# Design review: a minibinder against a Selenomonadaceae putative methyltransferase

The starting design was a 90-residue minibinder that laid two helices against a putative methyltransferase from Selenomonadaceae, shown here as a sequence that may cover only one domain.

Starting design: GLQDLYDAATKLWQKFPIEDSDLVFKLIILIFAFLREFGNDEILQLTTDFVETVVDNPDFEAVEKMKELLEKGDKQAVIDFMSDYVKENN

Target: MDIESMARYWSQDAENYGNIIQDELASFRVEAWQKLLREKMPADTHRVLDLGCGPAFFSIILAKMGLEVTAVDCAEGMLAQARQLIEMTGVSVDLQQMDINQLDFATGSFDVIVSRNVTWTLSNPWQVYAECQRLLRPGGRLLLFDANWNMPLYDEDMARRAEDRRQECLRQYDDALEVADEVTEPLDPLQLPLSGTKRPYWDVELLRSMGFGEVHAEFDLTERLWDEKERLLYGETPLFGVFATKF

Binder helix 1 ran past target N124, W126, Q127 and A130 and reached the loop residue P193. Helix 2 lay along the target stretch from Y201 to G211. Both helices touched target W126, which was surrounded by binder Y6, A9, T10, W13, I28 and F32.

All structures and outcomes here were computed rather than measured, and real binding may differ. Each mutant was made from, and compared with, the best design so far, called the parent.

## 1. I28→S

Binder I28, in helix 2, rested against target W126. Replacing it with serine was predicted to be deleterious, and the starting design remained the parent. The mutant could not be placed on the target with confidence. A small polar side chain was probably a poor substitute for hydrocarbon beside the tryptophan ring.

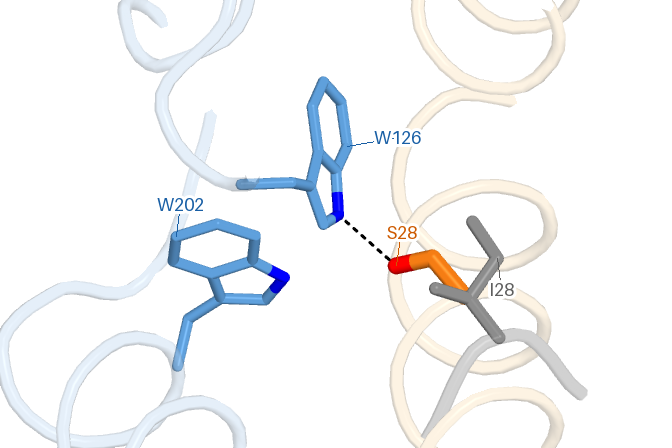
Binder I28→S, with the old side chain in gray, the new one in orange, and target W126 and W202 in blue. Dashes in these pictures mark polar contacts in a single prediction; only those that persist from model to model count as bonds in the text.

## 2. F25→M

Binder F25, also in helix 2, lay against target W202 and E205. The methionine mutant was far superior by the score and became the parent.

M25 touched target W126, P193 and W202 and made a backbone hydrogen bond to W202. Helix 1 also changed partners. Binder W13 left target W126 and gained Q191 and L192, binder Y6 gained a backbone hydrogen bond to target W126, and binder D7 and T10 lost their hydrogen bonds to target N124. Flexible, unbranched methionine may have fitted between the target's rings in a way that a rigid phenyl group could not.

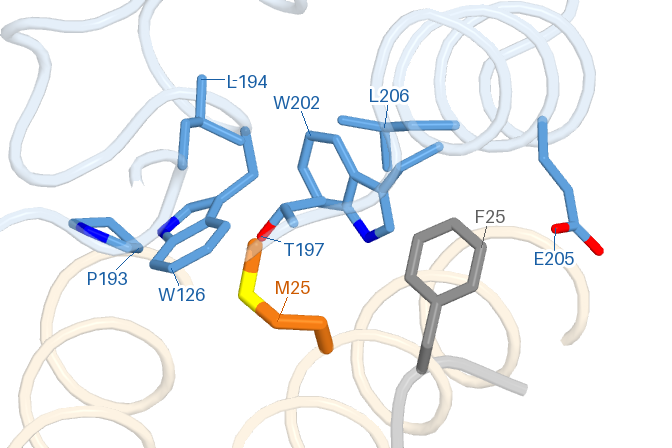
Binder F25→M among target residues including W126, P193, W202 and E205.

## 3. Q3→Y and F32→W

Binder Q3 hydrogen-bonded to target Q127, while binder F32 contacted target W126 and M210. Enlarging both was expected to reduce affinity sharply, so neither mutation was kept. Y3 leaned on target Q127 and hydrogen-bonded to E131, and W32 touched target L206 and M210 but not W126. The larger ring may not have fitted beside W126, although either mutation could have caused the loss.

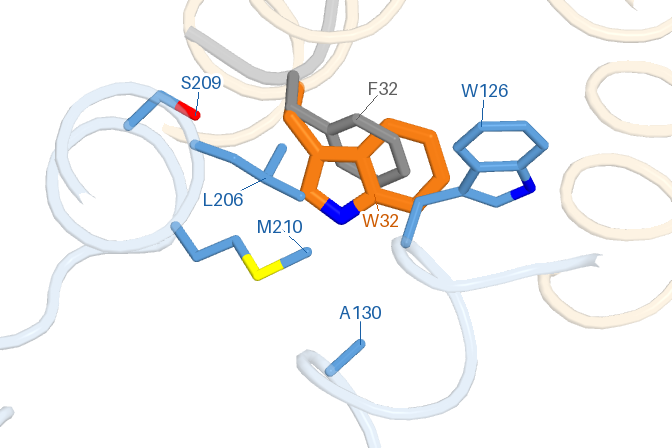
Binder F32→W with target W126, A130, L206, S209 and M210.

## 4. Y6→F and A9→L

In helix 1, binder Y6 contacted target Q127 and A130 and made a backbone hydrogen bond to W126, which binder A9 also touched. The double mutant was predicted to be beneficial, and both mutations were carried forward.

F6 and L9 kept the same partners. Elsewhere, binder F32 gained target L206, and binder R36 lost target M210. Leucine plausibly covered more of the W126 ring than alanine had, but this mutant alone could not separate that from the removal of the tyrosine hydroxyl.

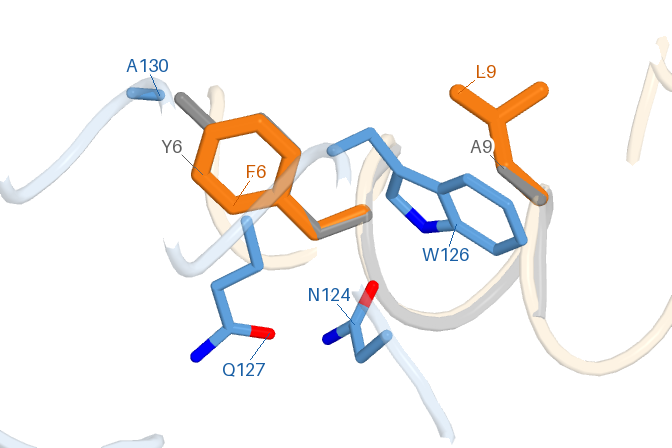
Binder Y6→F and A9→L with target N124, W126, Q127 and A130.

## 5. L9→F

The newly installed binder L9 sat against target W126. Phenylalanine in its place was predicted to be neutral, and leucine stayed. F9 still touched W126, while binder R36 regained target M210 and binder T10 lost a hydrogen bond to target W126. Either large hydrophobic side chain seemed able to cover the tryptophan.

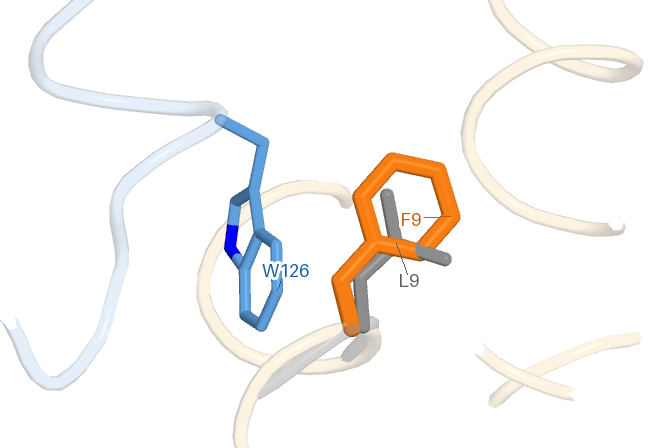
Binder L9→F beside target W126.

## 6. F6→L

Binder F6 lay on target Q127 and A130, with a backbone hydrogen bond to W126. By the score, the leucine mutant was level with the parent, which was retained. L6 contacted all three residues without that bond. Binder T10 gained target N124, and binder F32 lost target W126. An aromatic ring was apparently dispensable at position 6.

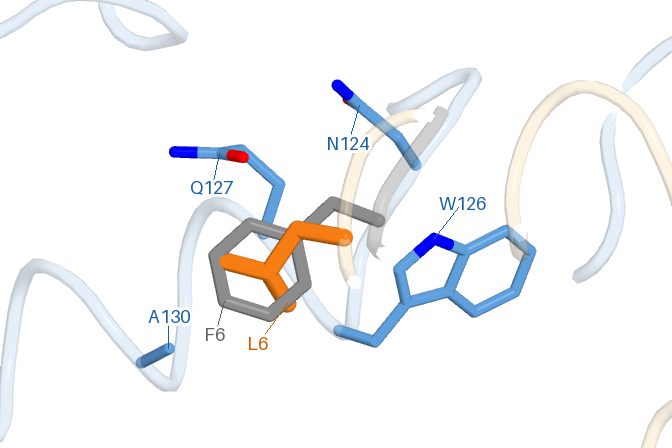
Binder F6→L with target N124, W126, Q127 and A130.

## 7. I29→V and A33→S

Binder I29 contacted target W202, E205 and L206 and made a backbone hydrogen bond to S209, which binder A33 also touched. Together, the mutations were expected to leave affinity about the same and were not adopted. V29 kept the three packing partners but lost the hydrogen bond, and S33 stayed against target S209. These conservative changes probably preserved the fit between the facing helices.

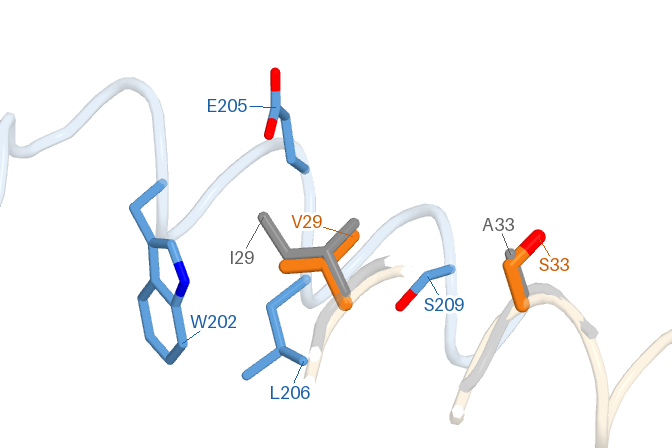
Binder I29→V and A33→S with target W202, E205, L206 and S209.

## 8. I29→L

Binder I29, seated on target W202, E205 and L206, was next exchanged for its isomer leucine. This mutant was inferior by the score and was dropped. L29 reached the same three residues and lost the backbone hydrogen bond to target S209. Since the valine mutant had lost that bond without penalty, shape was the likelier cause: isoleucine and valine branch at the beta carbon, whereas leucine branches one carbon farther out.

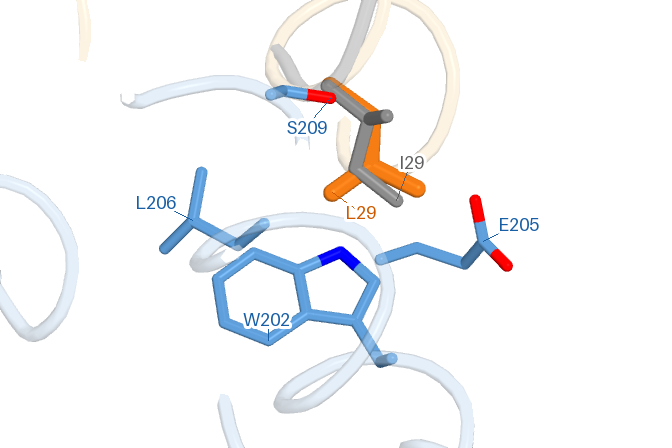
Binder I29→L with target W202, E205, L206 and S209.

## 9. F6→V and I29→R

Binder F6 covered target Q127 and A130, and binder I29 covered target W202, E205 and L206. The pair of mutations was predicted to be strongly deleterious, and the parent stood.

V6 retained only target Q127 and R29 only target E205, with both backbone hydrogen bonds gone. New contacts from binder T10 to target N124 and from binder R36 to target S209 did not compensate. Arginine formed no salt bridge despite the neighboring glutamate. Lost hydrophobic packing at either or both sites was the likely cost.

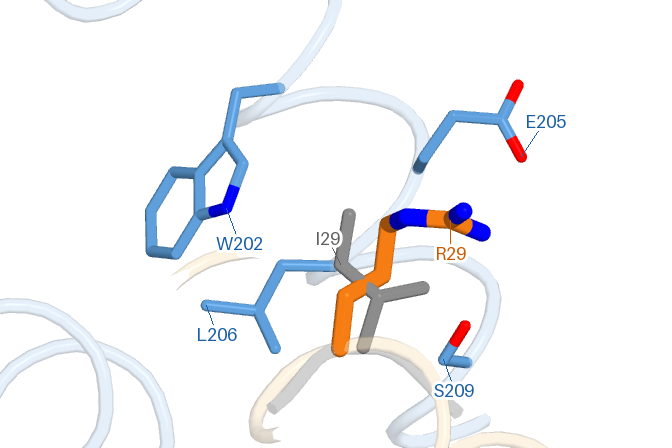
Binder I29→R with target W202, E205, L206 and S209.

## 10. I28→V

Binder I28, in contact with target W126, was shortened by one carbon. Predicted affinity hardly changed, and isoleucine was kept. V28 still reached W126. Set beside the serine mutant, this suggested that the position could lose a little volume as long as it stayed hydrophobic.

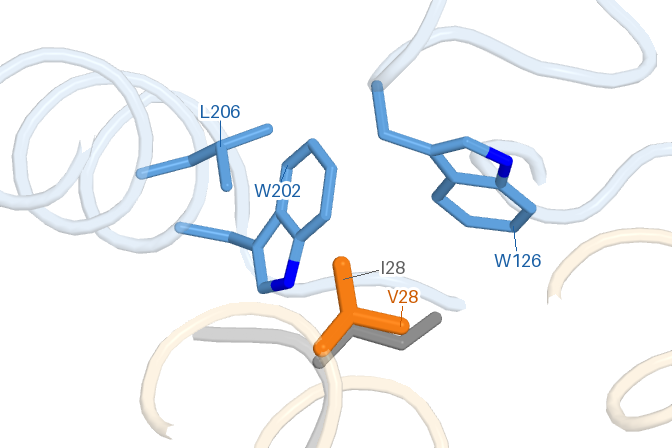
Binder I28→V with target W126, W202 and L206.

## 11. T10→W and W13→F

Binder T10 hydrogen-bonded to target W126, and binder W13 spread over the target loop at Q191, L192 and P193. The double mutation was expected to reduce affinity and was discarded. W10 touched target S123 and P193 but lacked the hydrogen bond, while F13 held target L192 and P193 and lost Q191. The missing bond, the added bulk or the reduced loop coverage could each have contributed.

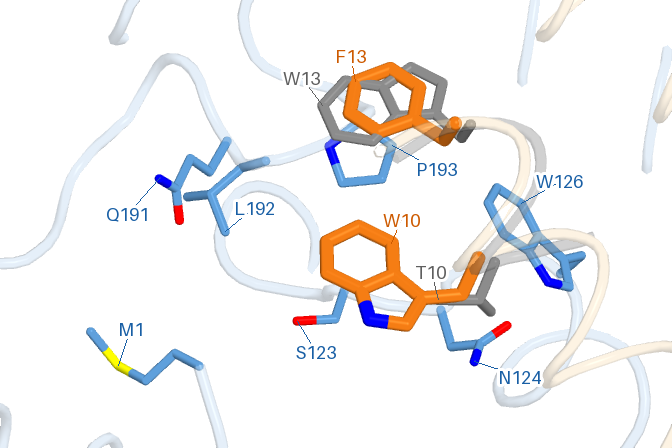
Binder T10→W and W13→F with target residues including S123, W126, Q191, L192 and P193.

## 12. I28→L and I29→M

These adjacent binder isoleucines had different partners: I28 met target W126, and I29 met target W202, E205, L206 and S209. By the score, the mutant was far inferior, so both isoleucines remained.

L28 still touched target W126, but M29 kept only target W202 and E205. Binder W13 also lost target Q191, and binder M25 lost its backbone hydrogen bond to target W202. Removing two beta-branched side chains may have altered how the whole binder sat, though the share of each was unresolved.

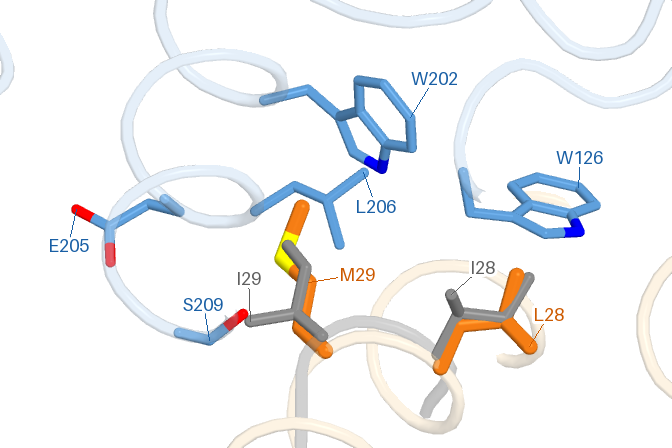
Binder I28→L and I29→M with target W126, W202, E205, L206 and S209.

## 13. P17→H

Binder P17, in helix 1, had no consistent contact with the target. Histidine there was expected to enhance affinity, and this mutant became the parent. H17 only grazed the target loop at L190 and Q191, too lightly to explain the gain. Proline restricts the backbone and lacks an amide hydrogen, so its removal may have helped this part of the helix settle.

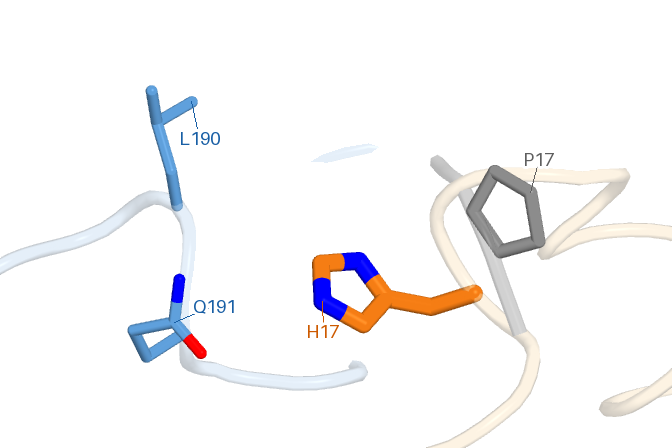
Binder P17→H near target L190 and Q191.

## 14. H17→F

Binder H17, at the fringe of target L190 and Q191, was changed to phenylalanine. The exchange was predicted to be neutral, and histidine stayed. F17 brushed the same two residues just as faintly. Histidine's polar nitrogens therefore seemed unimportant, consistent with a benefit from replacing proline.

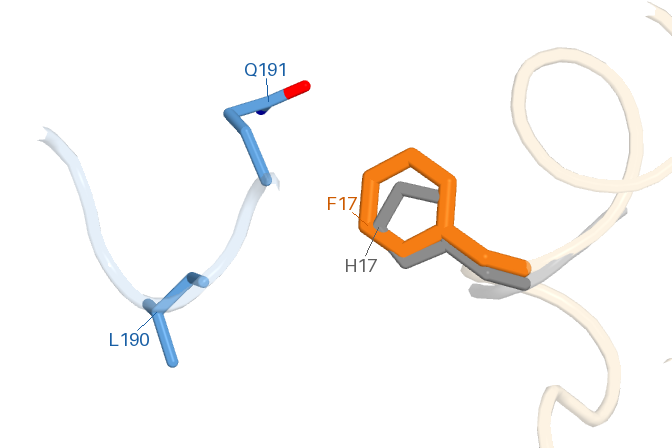
Binder H17→F near target L190 and Q191.

## 15. K26→Y

Binder K26, in helix 2, formed a salt bridge with target E205. The tyrosine mutant was neither superior nor inferior by the score and was not taken forward. Y26 gave up the charge pair and made only glancing contact with target W202. The salt bridge probably contributed little, as is common when water competes for the charges.

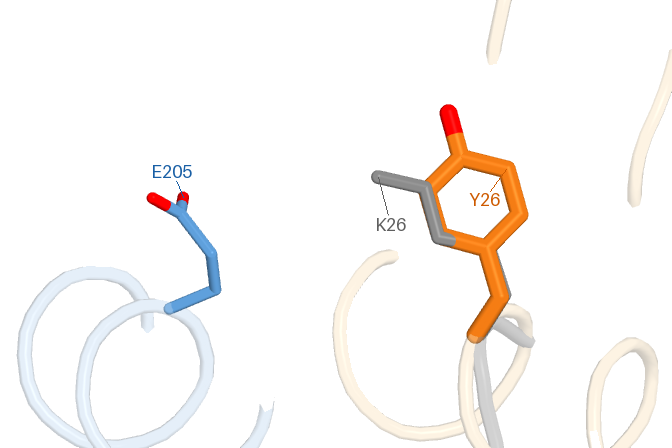
Binder K26→Y beside target E205.

## 16. F6→Y

Binder F6, resting on target Q127 and A130, was returned to its original tyrosine. No appreciable change in affinity was expected, and the parent kept phenylalanine. Y6 had the same partners, although binder F32 lost target S209. The hydroxyl seemed to matter little, pointing to A9→L as the likelier source of the gain in mutant 4.

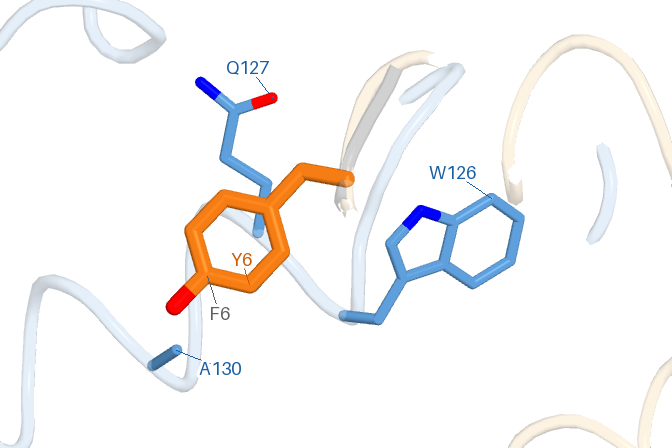
Binder F6→Y with target W126, Q127 and A130.

## The final design

The best design was mutant 13, which carried Y6→F, A9→L, P17→H and F25→M. It was far superior to the starting design by the score, and its interface was predicted with confidence.

Final design: GLQDLFDALTKLWQKFHIEDSDLVMKLIILIFAFLREFGNDEILQLTTDFVETVVDNPDFEAVEKMKELLEKGDKQAVIDFMSDYVKENN

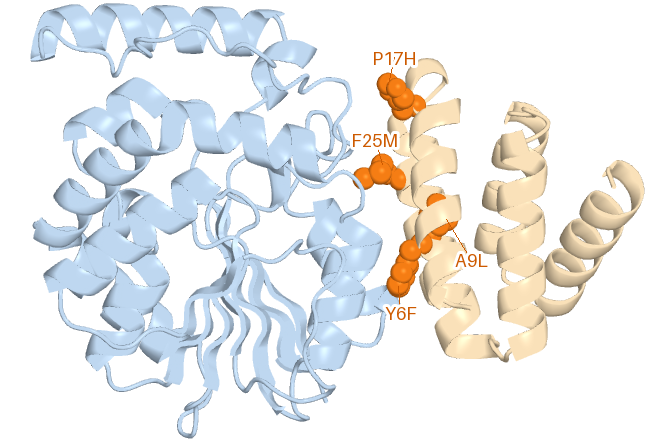
The final complex, with the target in pale blue, the binder in pale orange, and side chains that differ from the start as orange spheres.

## What this target wants from a binder

The predictions favored hydrophobic coverage of target W126 and the neighboring surface at P193, W202 and L206. Methionine at binder position 25, spanning target W126, P193 and W202, gave the largest gain. Around target W126, the favored binder residues were leucine or phenylalanine at 9, isoleucine or valine at 28, and the original F32. Binder position 29 did best with a beta-branched hydrophobic side chain. The best design also retained binder Q3 and T10 for hydrogen bonds and W13 across the target loop, although these, like F32, were never mutated alone.

Other binder positions were more permissive. Position 6 accepted phenylalanine, tyrosine or leucine, position 26 could do without its salt bridge, and position 17 did about as well with phenylalanine as with the histidine that improved on proline.

The predictions argued against serine at 28 and leucine at 29. They also disfavored four combinations whose individual effects remained unknown: Q3→Y with F32→W, F6→V with I29→R, T10→W with W13→F, and I28→L with I29→M.